Target, a bacterial glutaredoxin: MTVKVYSTKTCPWCVKVKEYLDSLHVAFDEVDVSADREAAMELVKKTKQMGVPVTQIEDRFIVGYDPGSLETCLREAGLL

Starting nanobody, numbered sequentially along the chain: QVQLVESGGGSAQPGGSLRLSCAVSGSDFRVLAAGWFRQAPGKQRELVARIERRDGIINYADSVKGRFTISRDNGWNTVYLQSNSLKPEDSAVYYCNVIADIYDLYLVRSYWGQGTQVTVSS

Co-folded model of the target and the binder:
Amino acid sequence: MTVKVYSTKTCPWCVKVKEYLDSLHVAFDEVDVSADREAAMELVKKTKQMGVPVTQIEDRFIVGYDPGSLETCLREAGLL
Amino acid sequence: QVQLVESGGGSAQPGGSLRLSCAVSGSDFRVLAAGWFRQAPGKQRELVARIERRDGIINYADSVKGRFTISRDNGWNTVYLQSNSLKPEDSAVYYCNVIADIYDLYLVRSYWGQGTQVTVSS
């Protein structure tokens, strides 16, 4: 799976990202950073911040709810 | 870091034209898409026009089709919006938007200009 969404259970903006990806019919894995220390550490290492949502598409990361960046990055990866 | 500076705004009469420019500067990035958004007082920001690097596809809001043209130079250092047949309802702050791949940081991010006012008299 080439798309991951780093999230927590009570994150409203994470819900918005997942809804947006669902609307594009893009499959993704969810990673709960509150339950997975290694994932939380990877997120900080890669993005230099601790916040969610973060969407990983192949080797690129999109921080926050950013439909324009999500769509463009998905197209660049051939997933749209 | 990517920086965007809009110019070319101002006042116009109905039926007139303005050419908006967005200077894109910075280092260690690649523009993947660029666009123009606008926001009138009390309204939400709306897409006006967008151009994609990969396939060159251009999208316009229905309200500006046939009147506005988005373009860019070959290096994506400047993005333009040629705004013809202007109407009072086109009055808004126009924002340049760039989607950039920041390859040293493995990030894809949106960047926004400060906005340039367009006012079309009634």

Every structure and outcome described here was computed, so each is a plausible prediction that no experiment has verified.

## Trial 1

Asp101Gly/Val108Phe, both in CDR3, ranked far lower than the starting design, which remained the template, the best design so far. The binder's Asp101 had formed a salt bridge with target Arg60. Val108 had made backbone hydrogen bonding with Phe61 in a target strand while resting against Arg60, Ser69 and Cys73. The variant could not be placed reliably. Glycine removed the charge and phenylalanine may have overfilled the valine's space, so either could have been responsible.

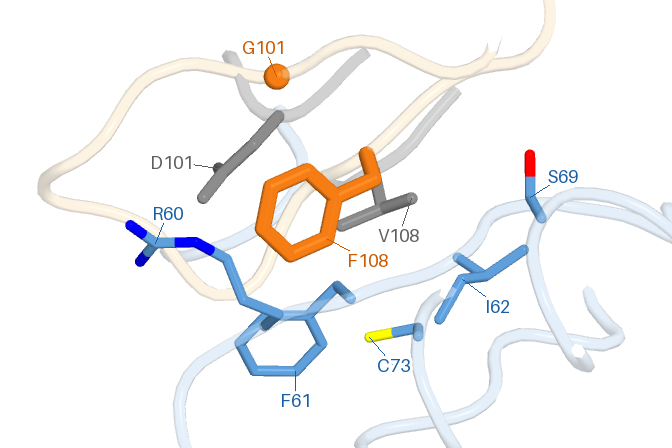
Val108Phe and Asp101Gly are overlaid on the earlier pose near target Arg60, Phe61, Ser69 and Cys73, with old side chains in gray, new ones in orange and target residues in blue. Each close-up shows one of several predicted models, with close polar atoms joined by dashes; the text goes by what most predictions agree on, which may be fewer bonds.

## Trial 2

Ile99Leu/Val108Leu/Ser110Met also ranked far lower, leaving the template unchanged. In CDR3, Ile99 had lain against Gly68, Ser69 and Thr72 of a target helix, and Ser110 had hydrogen-bonded to target Asp66 and Ser69 through both backbone and side chain. No dependable pose emerged. Methionine lacks the serine hydroxyl, and leucine branches farther from the backbone than isoleucine or valine, so both polar contacts and fit may have suffered.

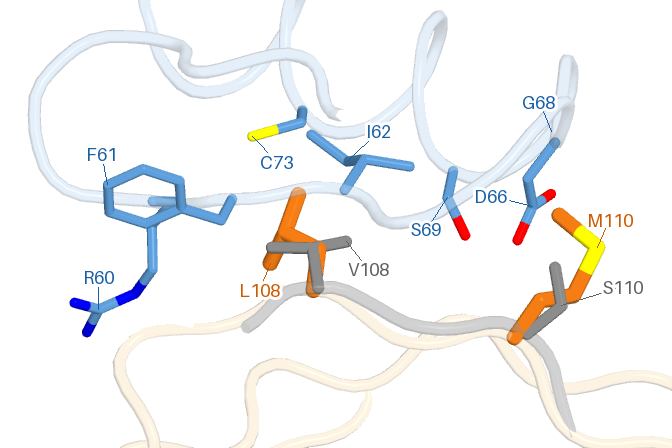
Val108Leu and Ser110Met are overlaid on the earlier pose beside target Phe61, Asp66, Ser69 and Cys73.

## Trial 3

With Arg50Tyr/Tyr106Lys/Ser110Arg, the design ranked far lower and was set aside. Arg50 in CDR2 had hydrogen-bonded to target Thr72 and the Gly68 backbone, whereas Tyr50 found no lasting partner. The nanobody docked differently: the backbone at position 106 paired with target Tyr65 instead of Phe61, the lysine lay against Trp13 and Tyr65, and Arg110 only grazed target Met50. Giving up hydrogen bonds in both loops probably undermined the original pose.

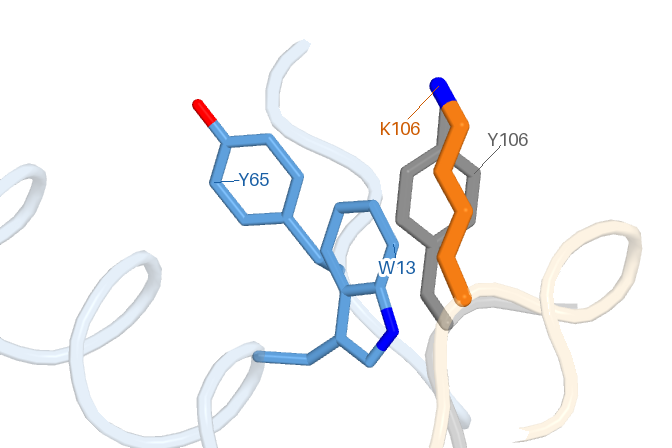
Tyr106Lys is shown near target Trp13 and Tyr65, with the old binder superposed on the new pose.

## Trial 4

The CDR2 substitutions Arg50Lys/Glu52Asp/Arg54Gln ranked about level with the template, which was kept. Lys50 exchanged the arginine's hydrogen bonds for a salt bridge with target Glu71. Gln54 still leaned on target Glu76 but lost the hydrogen bonds to the backbone there and at Arg75, while position 52 stayed marginal. In CDR3, Leu105 gained contact with target Lys48 and Asp101 stopped packing against Arg60. Gains and losses seemed to balance, with the retained positive charge at 50 perhaps helping.

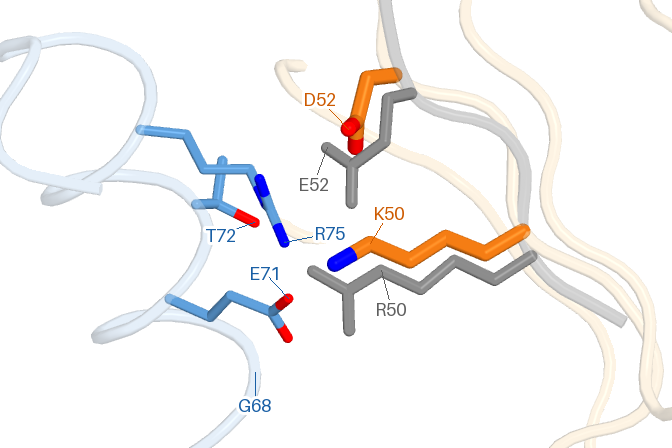
Arg50Lys and Glu52Asp are shown beside target Gly68, Glu71, Thr72 and Arg75.

## Trial 5

Tyr103Asn/Tyr106Leu left the ranking essentially unchanged and was not carried forward. Tyr103 had only brushed target Arg60, so little was lost when asparagine made no regular contact. Leu106 preserved the backbone pairing with target Phe61 and added packing against Asp59, although the binder's Leu32 and Asp101 lost some packing. Neither tyrosine ring seemed essential, as would be expected at 106 if the main chain did most of the work.

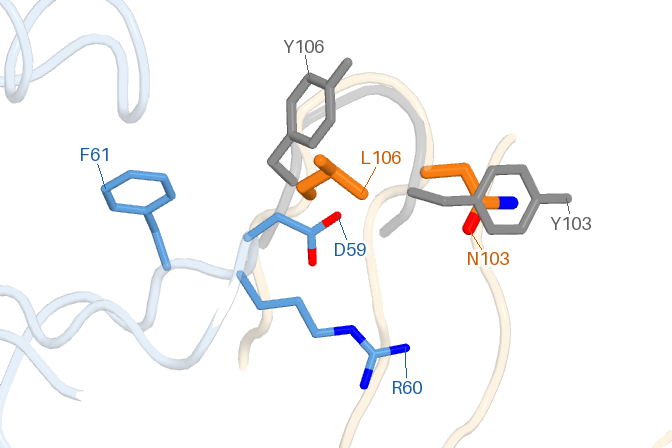
Tyr106Leu and Tyr103Asn are shown along target Asp59, Arg60 and Phe61.

## Trial 6

Leu32Phe/Asp101Asn ranked lower, and the template stood. In CDR1, Phe32 kept the leucine's contacts with target Thr72 and Glu76 and also reached Arg60. Asn101, similar in shape to aspartate but neutral, lost the Arg60 salt bridge and settled on nothing else. The binder's Tyr106 picked up target Lys46, while Val108 left Ser69. The missing charge pair was a likely cost, though the larger ring at 32 may have contributed.

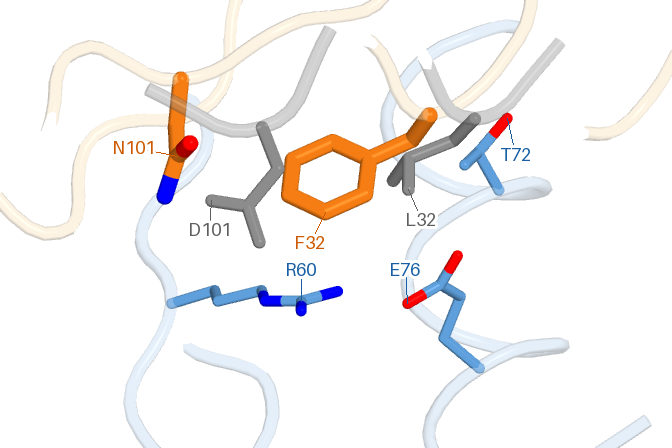
Leu32Phe and Asp101Asn are shown with target Arg60, Thr72 and Glu76.

## Trial 7

Ala33Asp/Ile99Val ranked far lower and was dropped. Ala33 in CDR1 had sat at the edge of target Thr72, but in a shifted pose Asp33 hydrogen-bonded to target Thr10. The shorter Val99 lost the helix contacts of isoleucine, and the binder's Arg50 lost its hydrogen bonds. Less bulk at 99, together with a carboxylate facing a helix that already carries acidic residues, may have dislodged the nanobody.

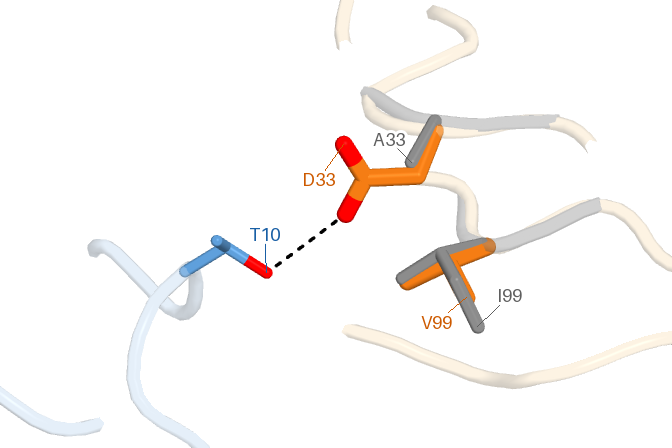
Ile99Val and Ala33Asp are shown with target Thr10, the old binder superposed on the new pose.

## Trial 8

Ile57Arg/Asp104Gly ranked higher and became the template. Neither position had held a consistent contact before. Afterwards, Gly104 in CDR3 still had none, and Arg57 in CDR2 lay near target Arg75, normally an unfavorable pairing. The binder's Tyr106 gained packing on target Lys46, but Leu32, Arg54 and Asp101 each gave up some contact. These changes did not explain the improvement. Glycine may have eased the CDR3 turn, but its effect was not separated from the arginine's.

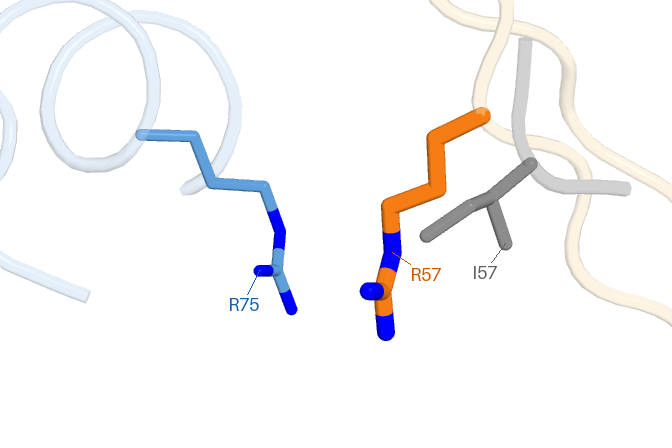
Ile57Arg is shown next to target Arg75.

## Trial 9

Against this new template, Arg50Phe/Tyr106Thr/Arg109Lys ranked far lower and was discarded. Phe50 could not reproduce the arginine's hydrogen bonds to target Gly68 and Thr72, and merely skimmed the threonine. Thr106 kept the backbone pairing with target Phe61 but no longer reached Lys46, and position 109 in CDR3 remained peripheral. A new salt bridge from the binder's Glu52 to target Arg75 did not compensate. Losing Arg50 was the clearest suspect, though the threonine could have shared the blame.

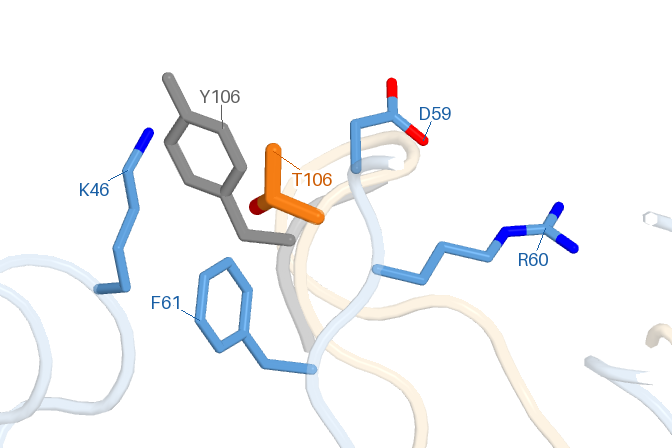
Tyr106Thr is shown among target Lys46, Asp59, Arg60 and Phe61.

## Trial 10

Tyr103Leu/Tyr106His ranked higher and was adopted as the template. Leu103, like the tyrosine before it, had no persistent target contact. His106 maintained the backbone pairing with target Phe61, while its side chain lay against Asp59 instead of Lys46. The binder's Arg30 also lost an unfavorable approach to target Arg60. Leucine at 106 had reached Asp59 without any gain, so the polar imidazole may have suited that carboxylate better, although the change at 103 could also have mattered.

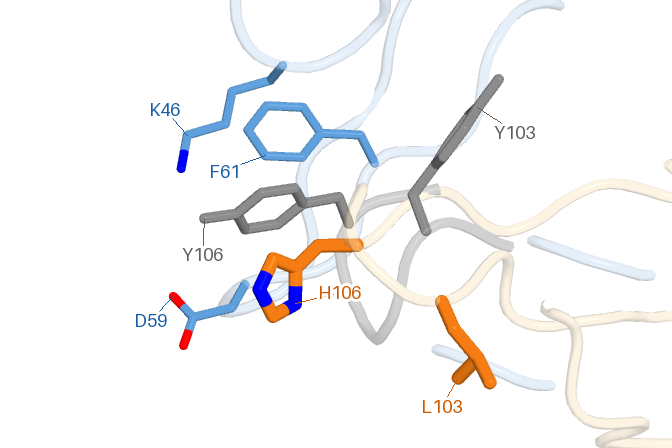
Tyr106His and Tyr103Leu are shown with target Lys46, Asp59 and Phe61.

## Trial 11

The pair Arg50Ile/Leu105Tyr ranked far lower, so the template was retained. By now the binder's Arg50 made only glancing contact with target Gly68 and Glu71, as did Leu105 in CDR3 with Lys48, yet the variant had no trustworthy pose. Such light contacts hardly accounted for so large a fall. The arginine may have supplied a useful charge near Glu71, or the substitutions may have disturbed the binder's own loops.

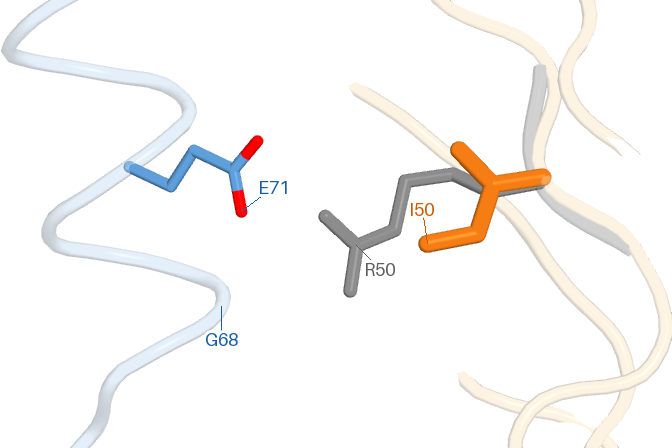
Arg50Ile is overlaid on the earlier pose near target Gly68 and Glu71.

## Trial 12

Reversing charges in CDR2 with Arg50Asp/Arg57Asp ranked far lower, and the template again stood. Asp57 might have been expected to relieve the repulsion from target Arg75, but the complex could no longer be modelled with confidence. Asp50 put a negative charge at a position that had bordered target Glu71. The result suggested that the helix's acidic side chains mattered more to this loop than Arg75 did.

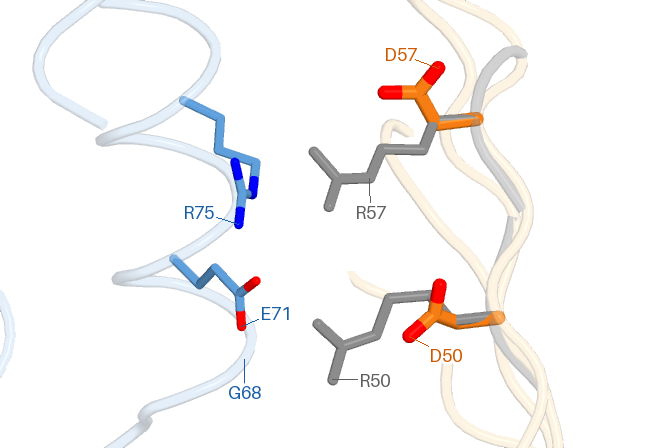
Arg50Asp and Arg57Asp are overlaid on the earlier pose beside target Gly68, Glu71 and Arg75.

## Trial 13

Ile99Leu/Val108Leu, this time with Ser110 intact, ranked far lower and was not kept. In the template, Ile99 covered target Gly68, Ser69 and Thr72, and Val108 sat against Arg60 and Cys73 while pairing with Phe61. The leucines alone were enough to leave the pose uncertain. Valine's compact, beta-branched side chain favors strand geometry and may have been especially hard to replace, but the two positions were not tested separately.

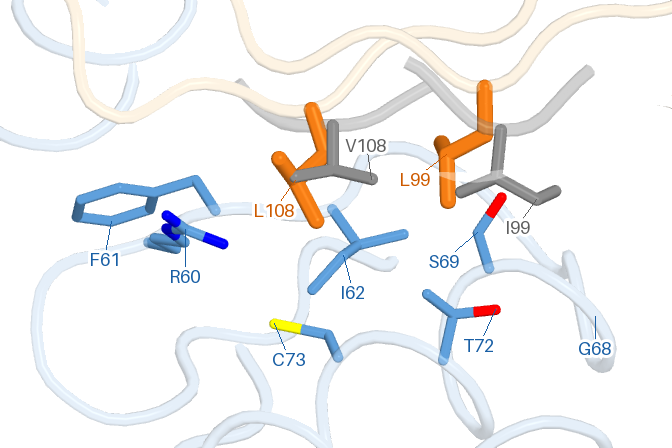
Val108Leu and Ile99Leu are shown with target Arg60, Phe61, Gly68, Ser69, Thr72 and Cys73.

## Trial 14

Ala33Val/Glu52Asn/Ile99Phe ranked higher and took over as the template. The pose shifted, bringing Val33 onto target Gly68 and Phe99 onto Asp66 and Ser69, while Asn52 remained at the fringe. Having no side chain, glycine leaves a surface that a small hydrophobic group can cover, and the phenyl ring may have filled the neighboring space.

The binder's Leu32 moved from target Thr72 to Ser69, and Arg54 let go of Glu76. Arg30 formed a salt bridge with that glutamate, despite coming close to target Arg60 again. The gain belonged to the combination, with no single substitution isolated.

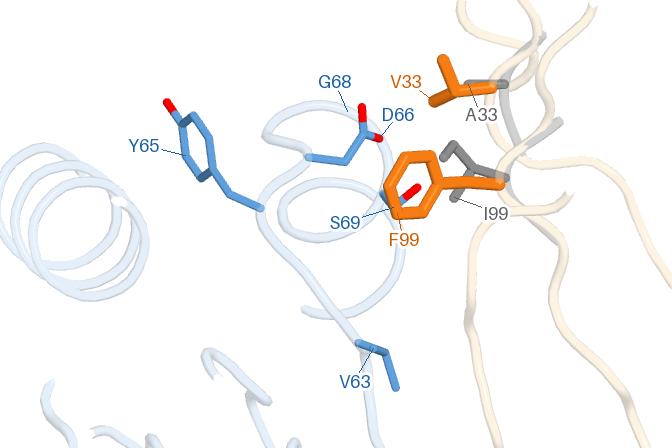
Ile99Phe and Ala33Val are shown near target Asp66, Gly68 and Ser69, with the old binder superposed on the new pose.

## Trial 15

Leu32Phe/Arg50Thr/Leu107Phe ranked far lower and did not displace the template. Leu32 had rested on target Ser69, Leu107 in CDR3 had fitted against Thr47 and Phe61, and Arg50 had lightly touched Asp66. The variant yielded no credible placement. The larger rings may have crowded the interface, and threonine removed a positive charge near an acidic target residue.

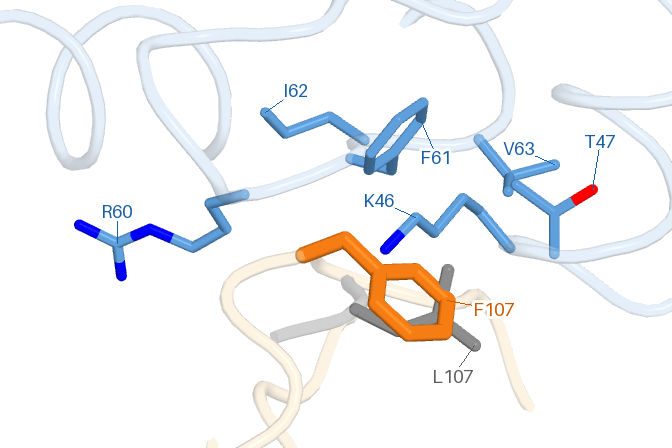
Leu107Phe is overlaid on the earlier pose among target Lys46, Thr47, Phe61 and Val63.

## Trial 16

Asn52Gln/Arg54Ser/Phe99Gln ranked far lower, leaving the template in place. Arg54 had stretched along target Glu71, Thr72 and Arg75 and formed a salt bridge with the glutamate, none of which the short Ser54 preserved. The nanobody adopted another pose, in which Gln99 abandoned target Asp66 and Ser69 to hydrogen-bond with Thr10, and Gln52 grazed the same threonine. Removing both the charge pair and the aromatic packing probably released the helix.

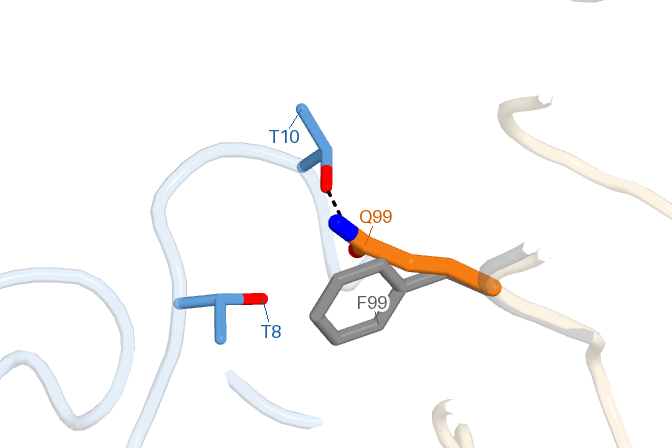
Phe99Gln is shown near target Thr8 and Thr10, with the old binder superposed on the new pose.

## What the predictions favor

The best design came from trial 14. It ranked far higher than the start, had a confidently predicted interface, and carried Ala33Val/Glu52Asn/Ile57Arg/Ile99Phe/Tyr103Leu/Asp104Gly/Tyr106His.

Final sequence: QVQLVESGGGSAQPGGSLRLSCAVSGSDFRVLVAGWFRQAPGKQRELVARINRRDGRINYADSVKGRFTISRDNGWNTVYLQSNSLKPEDSAVYYCNVFADILGLHLVRSYWGQGTQVTVSS

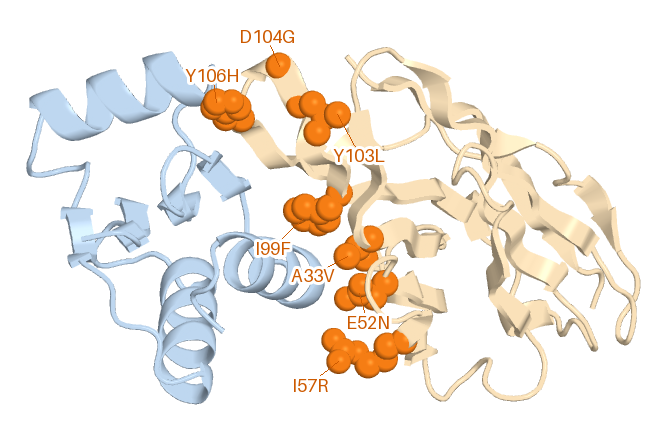
The whole final complex is shown with the target in pale blue, the binder in pale orange and side chains that differ from the start as orange spheres.

The predictions favor a CDR3 that pairs with the target's strand, with the backbone at 106 and 108 hydrogen-bonding to Phe61, and at 108 also to Val63. The preferred side chains were a compact valine at 108, leucine at 107 against target Thr47 and Phe61, histidine at 106 to hydrogen-bond with Asp59, and aspartate at 101 opposite Arg60.

Around the start of the target helix, they favor hydrophobic cover from the binder's Leu32, Val33 and Phe99 over Asp66, Gly68 and Ser69. Farther along they favor positive charge, with the binder's Arg54 and Arg57 pairing with target Glu71 and Arg30 with Glu76. Binder position 50 also appeared to need a basic residue, since lysine was the only replacement tolerated, despite the arginine's slight final contact.

The changes to avoid were larger side chains at binder positions 32, 107 and 108, loss of charge at 50 or 101, acids at 33, 50 or 57, and leucine, valine or glutamine at 99. Each was tried alongside other substitutions, so these preferences remain inferences from combined changes.